# Fitting an antibody to a helical, largely nonpolar site

How does an antibody grip a surface made mostly of aromatic and aliphatic side chains, with a few charges among them? Burying nonpolar groups is favorable when the shapes fit, but polar groups stripped of water need new partners. The helices and loops of the DUF732 domain-containing protein from Geodermatophilus sabuli pose this problem.

Target sequence: MPIPAPGQTEAEARDEAYLRILAQRPNLSTDATRLFDLADVTCRGFVTGGTGEDVAADLLDRGLSGADASFVAALATYAYCPLFFEDVVYL

Starting antibody Fv: VH: EVQLVQSGAEVKKPGSSVKVSCKASGGLFEFLAISWVRQAPGQGLEWMGGYFEVLDTKNYAQKFQGRVTITADESTSTAYMELSSLRSEDTAVYYCARHRVLGIPYTDPFLSAFLYWGQGTLVTVSS VL: DIQMTQSPSSLSASVGDRVTITCRASQSISNKLNWYQQKPGKAPKLLIYDASSLLSGVPSRFSGSGSGTDFTLTISSLQPEDFATYYCQQSRELPGTFGQGTKLEIK

Co-folded model of the target and the binder:
Amino acid sequence: MPIPAPGQTEAEARDEAYLRILAQRPNLSTDATRLFDLADVTCRGFVTGGTGEDVAADLLDRGLSGADASFVAALATYAYCPLFFEDVVYL
Amino acid sequence: EVQLVQSGAEVKKPGSSVKVSCKASGGLFEFLAISWVRQAPGQGLEWMGGYFEVLDTKNYAQKFQGRVTITADESTSTAYMELSSLRSEDTAVYYCARHRVLGIPYTDPFLSAFLYWGQGTLVTVSS
Amino acid sequence: DIQMTQSPSSLSASVGDRVTITCRASQSISNKLNWYQQKPGKAPKLLIYDASSLLSGVPSRFSGSGSGTDFTLTISSLQPEDFATYYCQQSRELPGTFGQGTKLEIK
């Protein structure tokens, strides 16, 4: 499924997959802007030198449960900053 | 670290089925792209198929299409491979292996190297 | 399917030797070529991905080169623990196919 549809850019396919997967989690916001902000928080946290624990804490501070924070961090890194994926997948 | 621990060796008769398990530890299971690769005695390696839960992506090698079923149970962090209509040439060591991450949505998740491997499960098919 | 052919099928070498193993693809695979080491009774172990990228923790005596159809794995100074069978594998298209293997024996 993540392969872009005809006429769809890679970025559009990535964004669609990100939102669709998160929509399956009932306790997360349904607002796309808020969900993309969580990805920004995650990836910028690593880019600025934070650890997986620092990123998880930032997500918790934004109101996520522990399970949702772990899931969001894993999906956000997988989709938007894959260099950092291995820093969160084992938390 | 991720560890992949497989079920024990099996002896099967021709025509029967085998289901091999692969328990993953040390990771978020739905984010592990896991393939099955087999190796007949004294032979090379052969990809059979894979499953990646978070993207709901499943792919089987054409050679095994119709005989192989790959499933997963997130609650136990366990992947399964079932091979039916067994023949003597299906005697092999069966491995599960986790792929390197390529990110989404660039390519098929099974188009990357096999980063971590289970210990292997010997399946012997004999009359 | 893309066929992967390794040479040689086996070789014997001494500790300290430079060893070269080659792998040829039946069509261009760009740099999508991976190398694995397998010791008897053990699962394969990834050494090199994307032709030349050395996996973290793999000794620097291992190196890979090539692009297109012709690829090489080199061990610059063979060690006793390098006794194993080596496999190349293409990851350009499914099914990801393996070479037949090269058995490296220490004299």

Numbering runs sequentially along each chain, without a standard antibody scheme. All structures and outcomes here are computed predictions, unverified by measurement. Each trial modifies the incumbent, the best design so far.

## 1. Heavy-chain position 52

The first substitution is F to P at heavy-chain position 52, where the phenyl ring rests against target Y78. This variant's predicted binding is far weaker than the starting design's. No reliable pose emerges. Proline removes the aromatic surface and constrains the backbone, and either could be responsible.

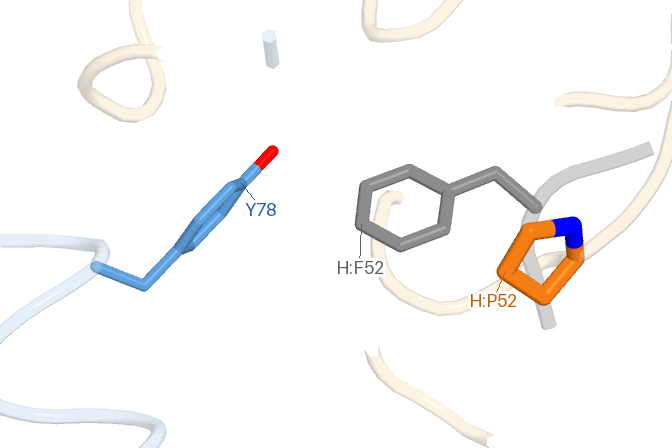
Heavy-chain F to P at position 52 beside target Y78, with the old side chain gray, the new one orange and target residues blue. Only one of the repeated predictions is pictured each time, with dashes for its possible hydrogen bonds; the description keeps to bonds found in a majority of the models.

## 2. Heavy-chain position 28

Heavy-chain L28 lies against target S70 and V89 and shares a backbone hydrogen bond with V89. Incorporating L to E at position 28 is expected to reduce affinity sharply. The variant cannot be placed with confidence; a carboxylate probably pays too much to shed water where leucine fits.

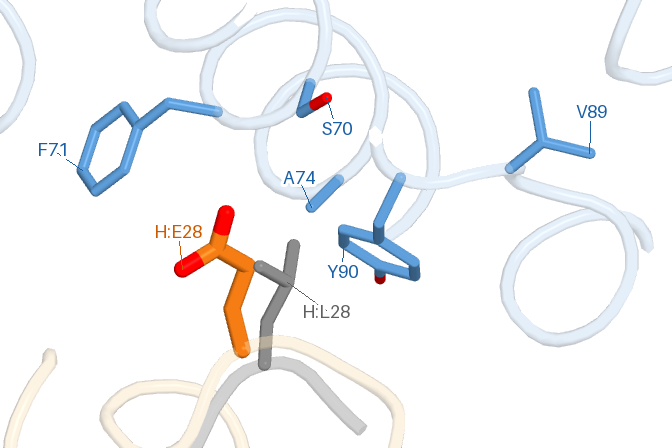
Heavy-chain L to E at position 28, near target S70, V89 and Y90.

## 3. Heavy-chain position 104

Heavy-chain I104, in CDR-H3, contacts target A79. Carrying I to M at position 104, the binder forms a stronger predicted interaction and becomes the incumbent.

Methionine keeps target A79, reaches P2, R14, A17 and Y78, and makes a backbone hydrogen bond with Y78. Heavy-chain G103 and Y106 gain hydrogen bonds to target Y78 and E10, respectively. The longer, unbranched side chain probably enters space that isoleucine cannot, settling the loop.

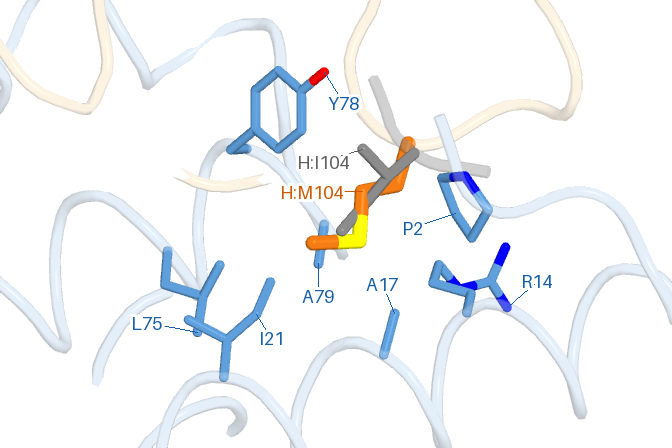
Heavy-chain I to M at position 104, among target P2, R14, A17, Y78 and A79.

## 4. Heavy-chain positions 31 and 116

This trial pairs heavy-chain F to L at position 31 with Y to F at position 116. F31 nestles among target F71, A74, L75 and F85, while Y116 grazes target Y90. The prediction for binding is a large loss. No dependable pose results. Leucine may underfill the nonpolar cluster, although neither substitution is tested alone.

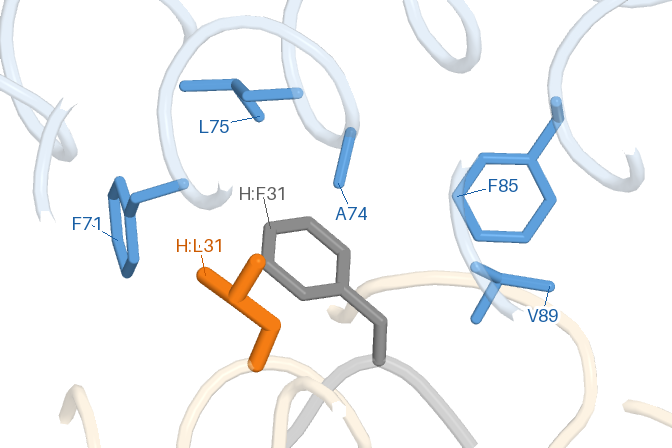
Heavy-chain F to L at position 31, among target F71, A74, L75 and F85.

## 5. Heavy-chain positions 55, 103 and 109

The heavy-chain substitutions are L to F at position 55, G to N at position 103 and P to V at position 109. L55 contacts target Y78, the G103 backbone hydrogen-bonds to it, and P109 meets target M1. Against the incumbent, computed binding is worse.

F55 spreads over target I21, L75 and Y78, N103 meets target P82, and V109 skims target Y78. However, heavy-chain M104 loses target P2, R14 and A17, suggesting that the new contacts displace more useful ones.

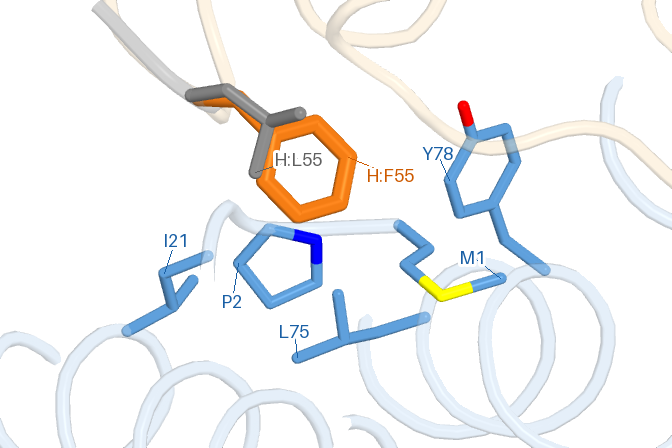
Heavy-chain L to F at position 55, near target I21, L75 and Y78.

## 6. Heavy-chain positions 102 and 105

Heavy-chain L102 only brushes target P82, as heavy-chain P105 does target M1 and P2. If L to V at position 102 and P to A at position 105 are introduced, the predicted verdict is improvement. Both carry forward.

The new residues make the same marginal contacts, while heavy-chain G103 loses its hydrogen bond and M104 loses target A17. The contacts do not explain the gain.

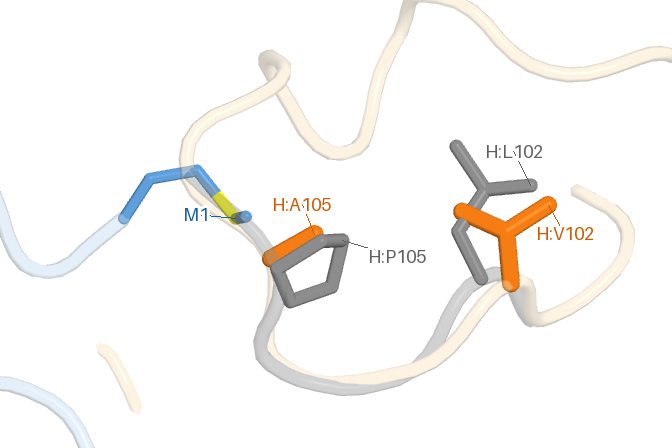
Heavy-chain P to A at position 105 and L to V at position 102, with target M1.

## 7. Heavy-chain positions 27, 31, 98 and 115

The heavy chain takes G to Q at position 27, F to A at position 31, R to D at position 98 and L to T at position 115. G27 grazes target V89 and Y90, F31 occupies its nonpolar cluster, and L115 has no steady contact. R98 forms a salt bridge with target E86 and a hydrogen bond with target Y90.

This variant's modelled binding is far weaker than the incumbent's, and its pose is uncertain. Losing the ring and placing an acid near target E86 are both plausible causes.

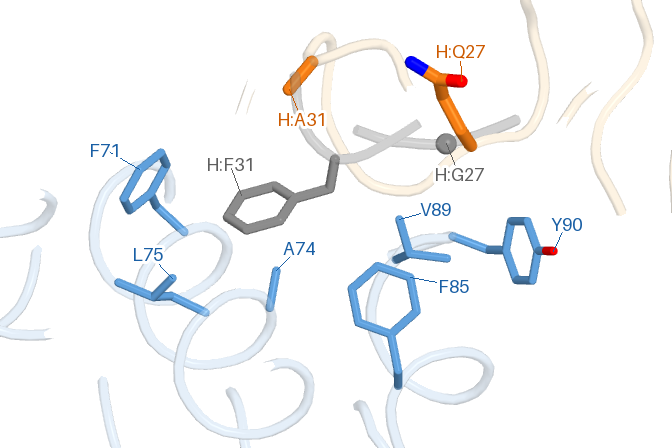
Heavy-chain F to A at position 31 and G to Q at position 27, laid onto the incumbent's pose near target F71, F85 and Y90.

## 8. Heavy-chain positions 99, 106 and 112, light-chain position 55

Heavy-chain H to V at position 99, Y to A at position 106 and S to G at position 112 accompany light-chain L to H at position 55. Only Y106 has steady contacts, with target I3, P4 and E10. Incorporating all four is predicted to boost affinity, giving a new incumbent.

A106 retains only target E10, and heavy-chain M104 regains target A17. A less bulky loop may seat better, but no single substitution can be credited.

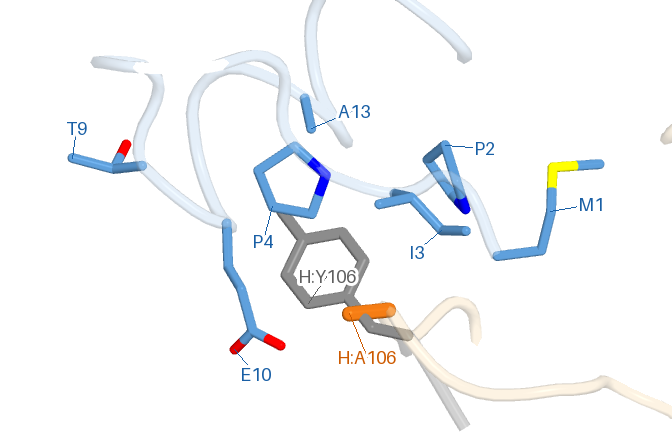
Heavy-chain Y to A at position 106, near target I3, P4 and E10.

## 9. Heavy-chain positions 30 and 108

Heavy-chain E30 leans on target F71, and heavy-chain D108 skims target M1. Carrying E to L at position 30 and D to S at position 108, the binder forms a weaker predicted interaction than the incumbent. L30 still meets target F71, while S108 has no steady partner. Removing two negative charges may matter.

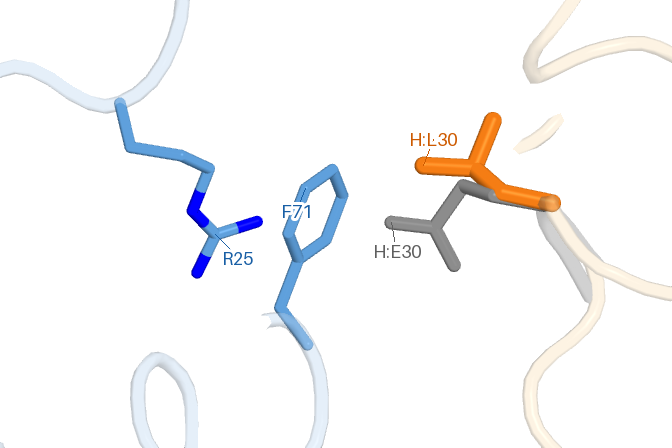
Heavy-chain E to L at position 30, with target R25 and F71.

## 10. Heavy-chain positions 28, 31, 101 and 102

This trial combines heavy-chain L to K at position 28, F to L at position 31, V to I at position 101 and V to F at position 102. L28 and F31 hold their original contacts, V101 sits against target Y78 and F85, and V102 brushes target P82.

The computed call is a large loss, with no trustworthy pose. Trials 2 and 4 cast suspicion on the charge at 28 and the missing ring at 31.

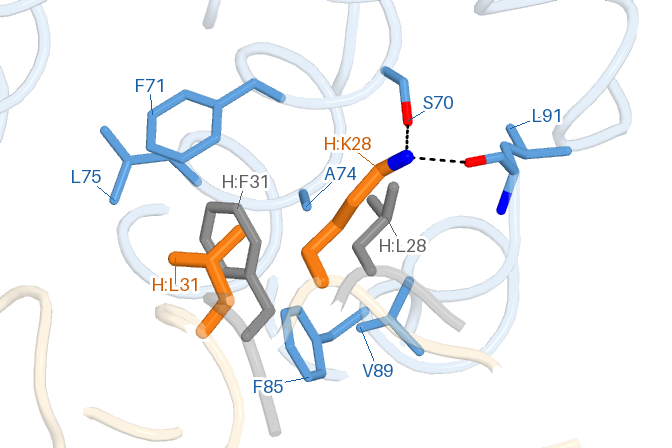
Heavy-chain F to L at position 31 and L to K at position 28, near target S70, F71, F85 and V89.

## 11. Heavy-chain position 30

Heavy-chain E to L at position 30 now comes alone, replacing the glutamate beside target F71. Relative to the incumbent, predicted binding is worse. Leucine preserves that contact, so packing offers no explanation. Glutamate may benefit from attraction to nearby target R25, although no salt bridge is modelled.

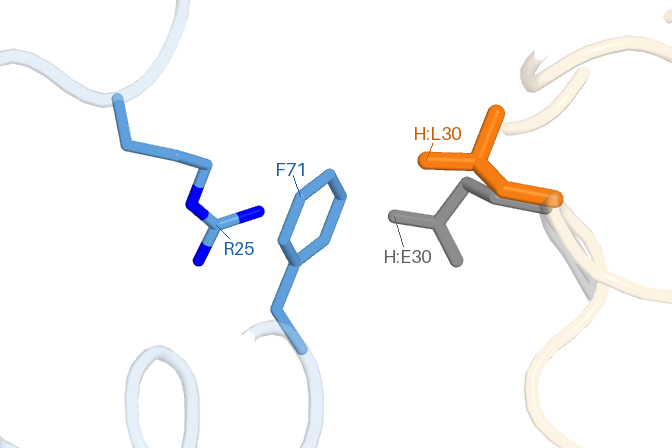
Heavy-chain E to L at position 30, beside target R25 and F71.

## 12. Heavy-chain positions 53, 102 and 107

The heavy-chain substitutions are E to P at position 53, V to I at position 102 and T to P at position 107. E53 has no steady contact, V102 grazes target P82, and T107 grazes target M1. With these introduced, the expected verdict is improved binding, and all three are kept.

Contacts are unchanged. The prolines may favor the loops' bound shapes, but that remains conjecture.

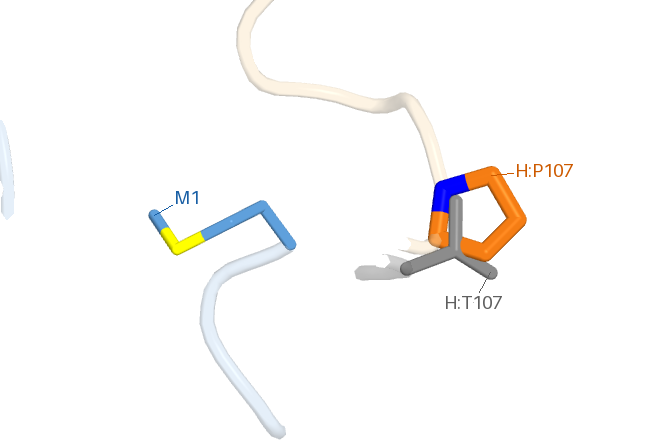
Heavy-chain T to P at position 107, beside target M1.

## 13. Heavy-chain positions 27, 101, 105 and 116

The heavy chain takes G to A at position 27, V to I at position 101, A to G at position 105 and Y to D at position 116. G27 skims target V89 and Y90, V101 contacts target Y78 and F85, A105 brushes target M1, and Y116 now rests on target Y90.

This variant's predicted binding is about on par with that of the incumbent, which stays. I101 keeps both partners, and G105 lightly touches target M1 and R14. D116 leaves target Y90, but heavy-chain A27 and R98 press against it, perhaps compensating.

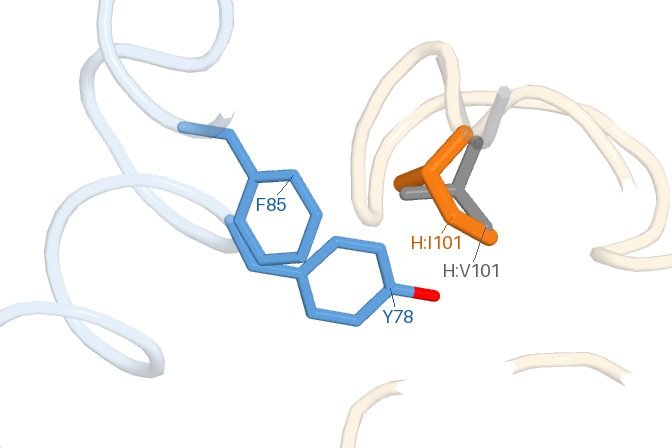
Heavy-chain V to I at position 101, with target Y78 and F85.

## 14. Heavy-chain positions 26, 31 and 103

Here heavy-chain G to A at position 26 joins F to I at position 31 and G to F at position 103. G26 grazes target Y90, F31 sits in its cluster, and G103 skims target Y78 and P82. Incorporating these is predicted to reduce affinity greatly. No pose is convincing. Isoleucine may replace the ring poorly, and phenylalanine may crowd CDR-H3.

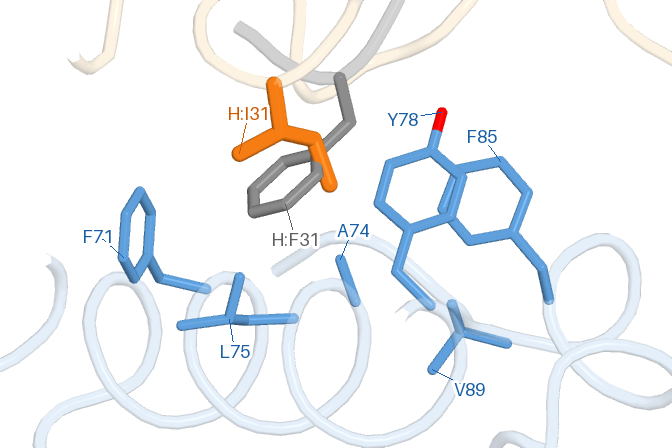
Heavy-chain F to I at position 31, among target F71, A74, L75 and F85.

## 15. Heavy-chain position 115

Heavy-chain L115 lightly touches target E86 and Y90. Carrying L to I at position 115, the binder roughly matches the incumbent in predicted binding and does not replace it. Isoleucine makes the same glancing contacts, though heavy-chain V54 loses target F71. This peripheral position seems to accept either isomer.

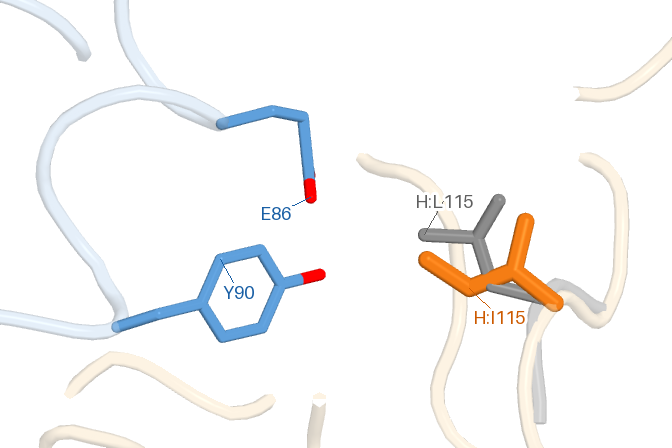
Heavy-chain L to I at position 115, near target E86 and Y90.

## 16. Heavy-chain positions 26, 31, 100 and 116

The heavy-chain substitutions are G to Y at position 26, F to L at position 31, R to Y at position 100 and Y to L at position 116. G26 brushes target Y90, Y116 lies against it, F31 occupies its cluster, and R100 has no steady partner. The predicted call is a large loss.

L31 reaches the same target residues as phenylalanine, Y100 meets target E86, and Y26 and L116 graze target Y90. Heavy-chain V54 trades target F71 for I21, while heavy-chain L55 and M104 lose target Y78 and R14, respectively. Leucine may touch the cluster without filling it.

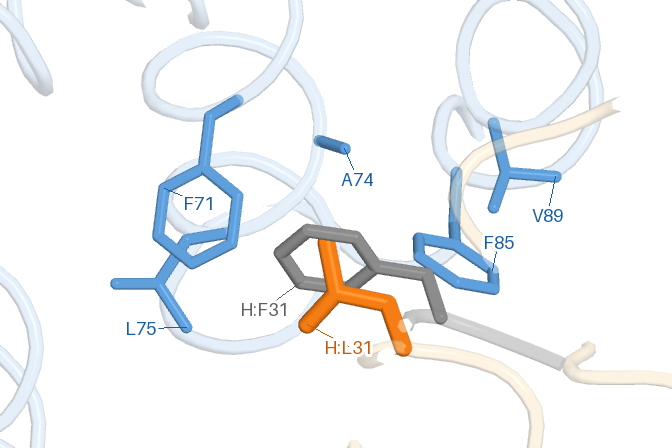
Heavy-chain F to L at position 31, with target F71, A74, L75 and F85.

## What this target wants

The best design is that of trial 12, which builds on trials 3, 6 and 8. It has a confidently modelled interface and is predicted to bind far better than the start.

Final design: VH: EVQLVQSGAEVKKPGSSVKVSCKASGGLFEFLAISWVRQAPGQGLEWMGGYFPVLDTKNYAQKFQGRVTITADESTSTAYMELSSLRSEDTAVYYCARVRVIGMAAPDPFLGAFLYWGQGTLVTVSS VL: DIQMTQSPSSLSASVGDRVTITCRASQSISNKLNWYQQKPGKAPKLLIYDASSLHSGVPSRFSGSGSGTDFTLTISSLQPEDFATYYCQQSRELPGTFGQGTKLEIK

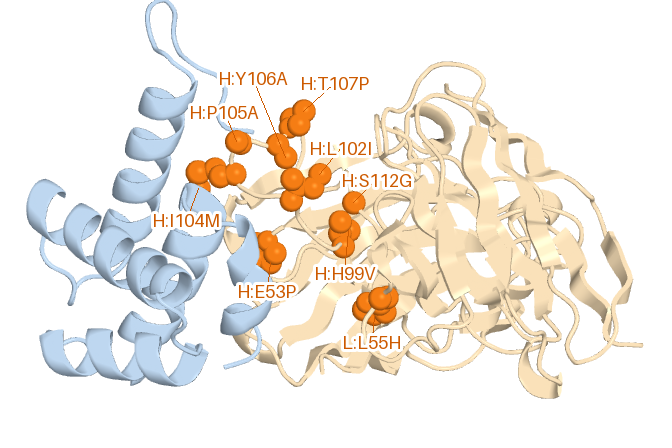
The whole final complex, with the target pale blue, the binder pale orange and side chains that differ from the start as orange spheres.

The predictions favor a largely nonpolar heavy-chain interface: leucine at 28 against target V89, phenylalanine at 31 among target F71, A74, L75 and F85, and phenylalanine at 52 with aliphatic residues at 55 and 101 around target Y78. They favor flexible methionine at 104, reaching target P2, R14 and A17, and glutamate over leucine at 30. Heavy-chain R98 pairs with target E86, and the backbones of M104 and A106 hydrogen-bond to target M1.

The predictions disfavor charge at heavy-chain 28, proline at 52 and changes that dislodge M104. Every replacement of F31 accompanies a large predicted loss, though always alongside other substitutions. Reversing the charge of R98 and enlarging G103 also look risky, with the same caveat.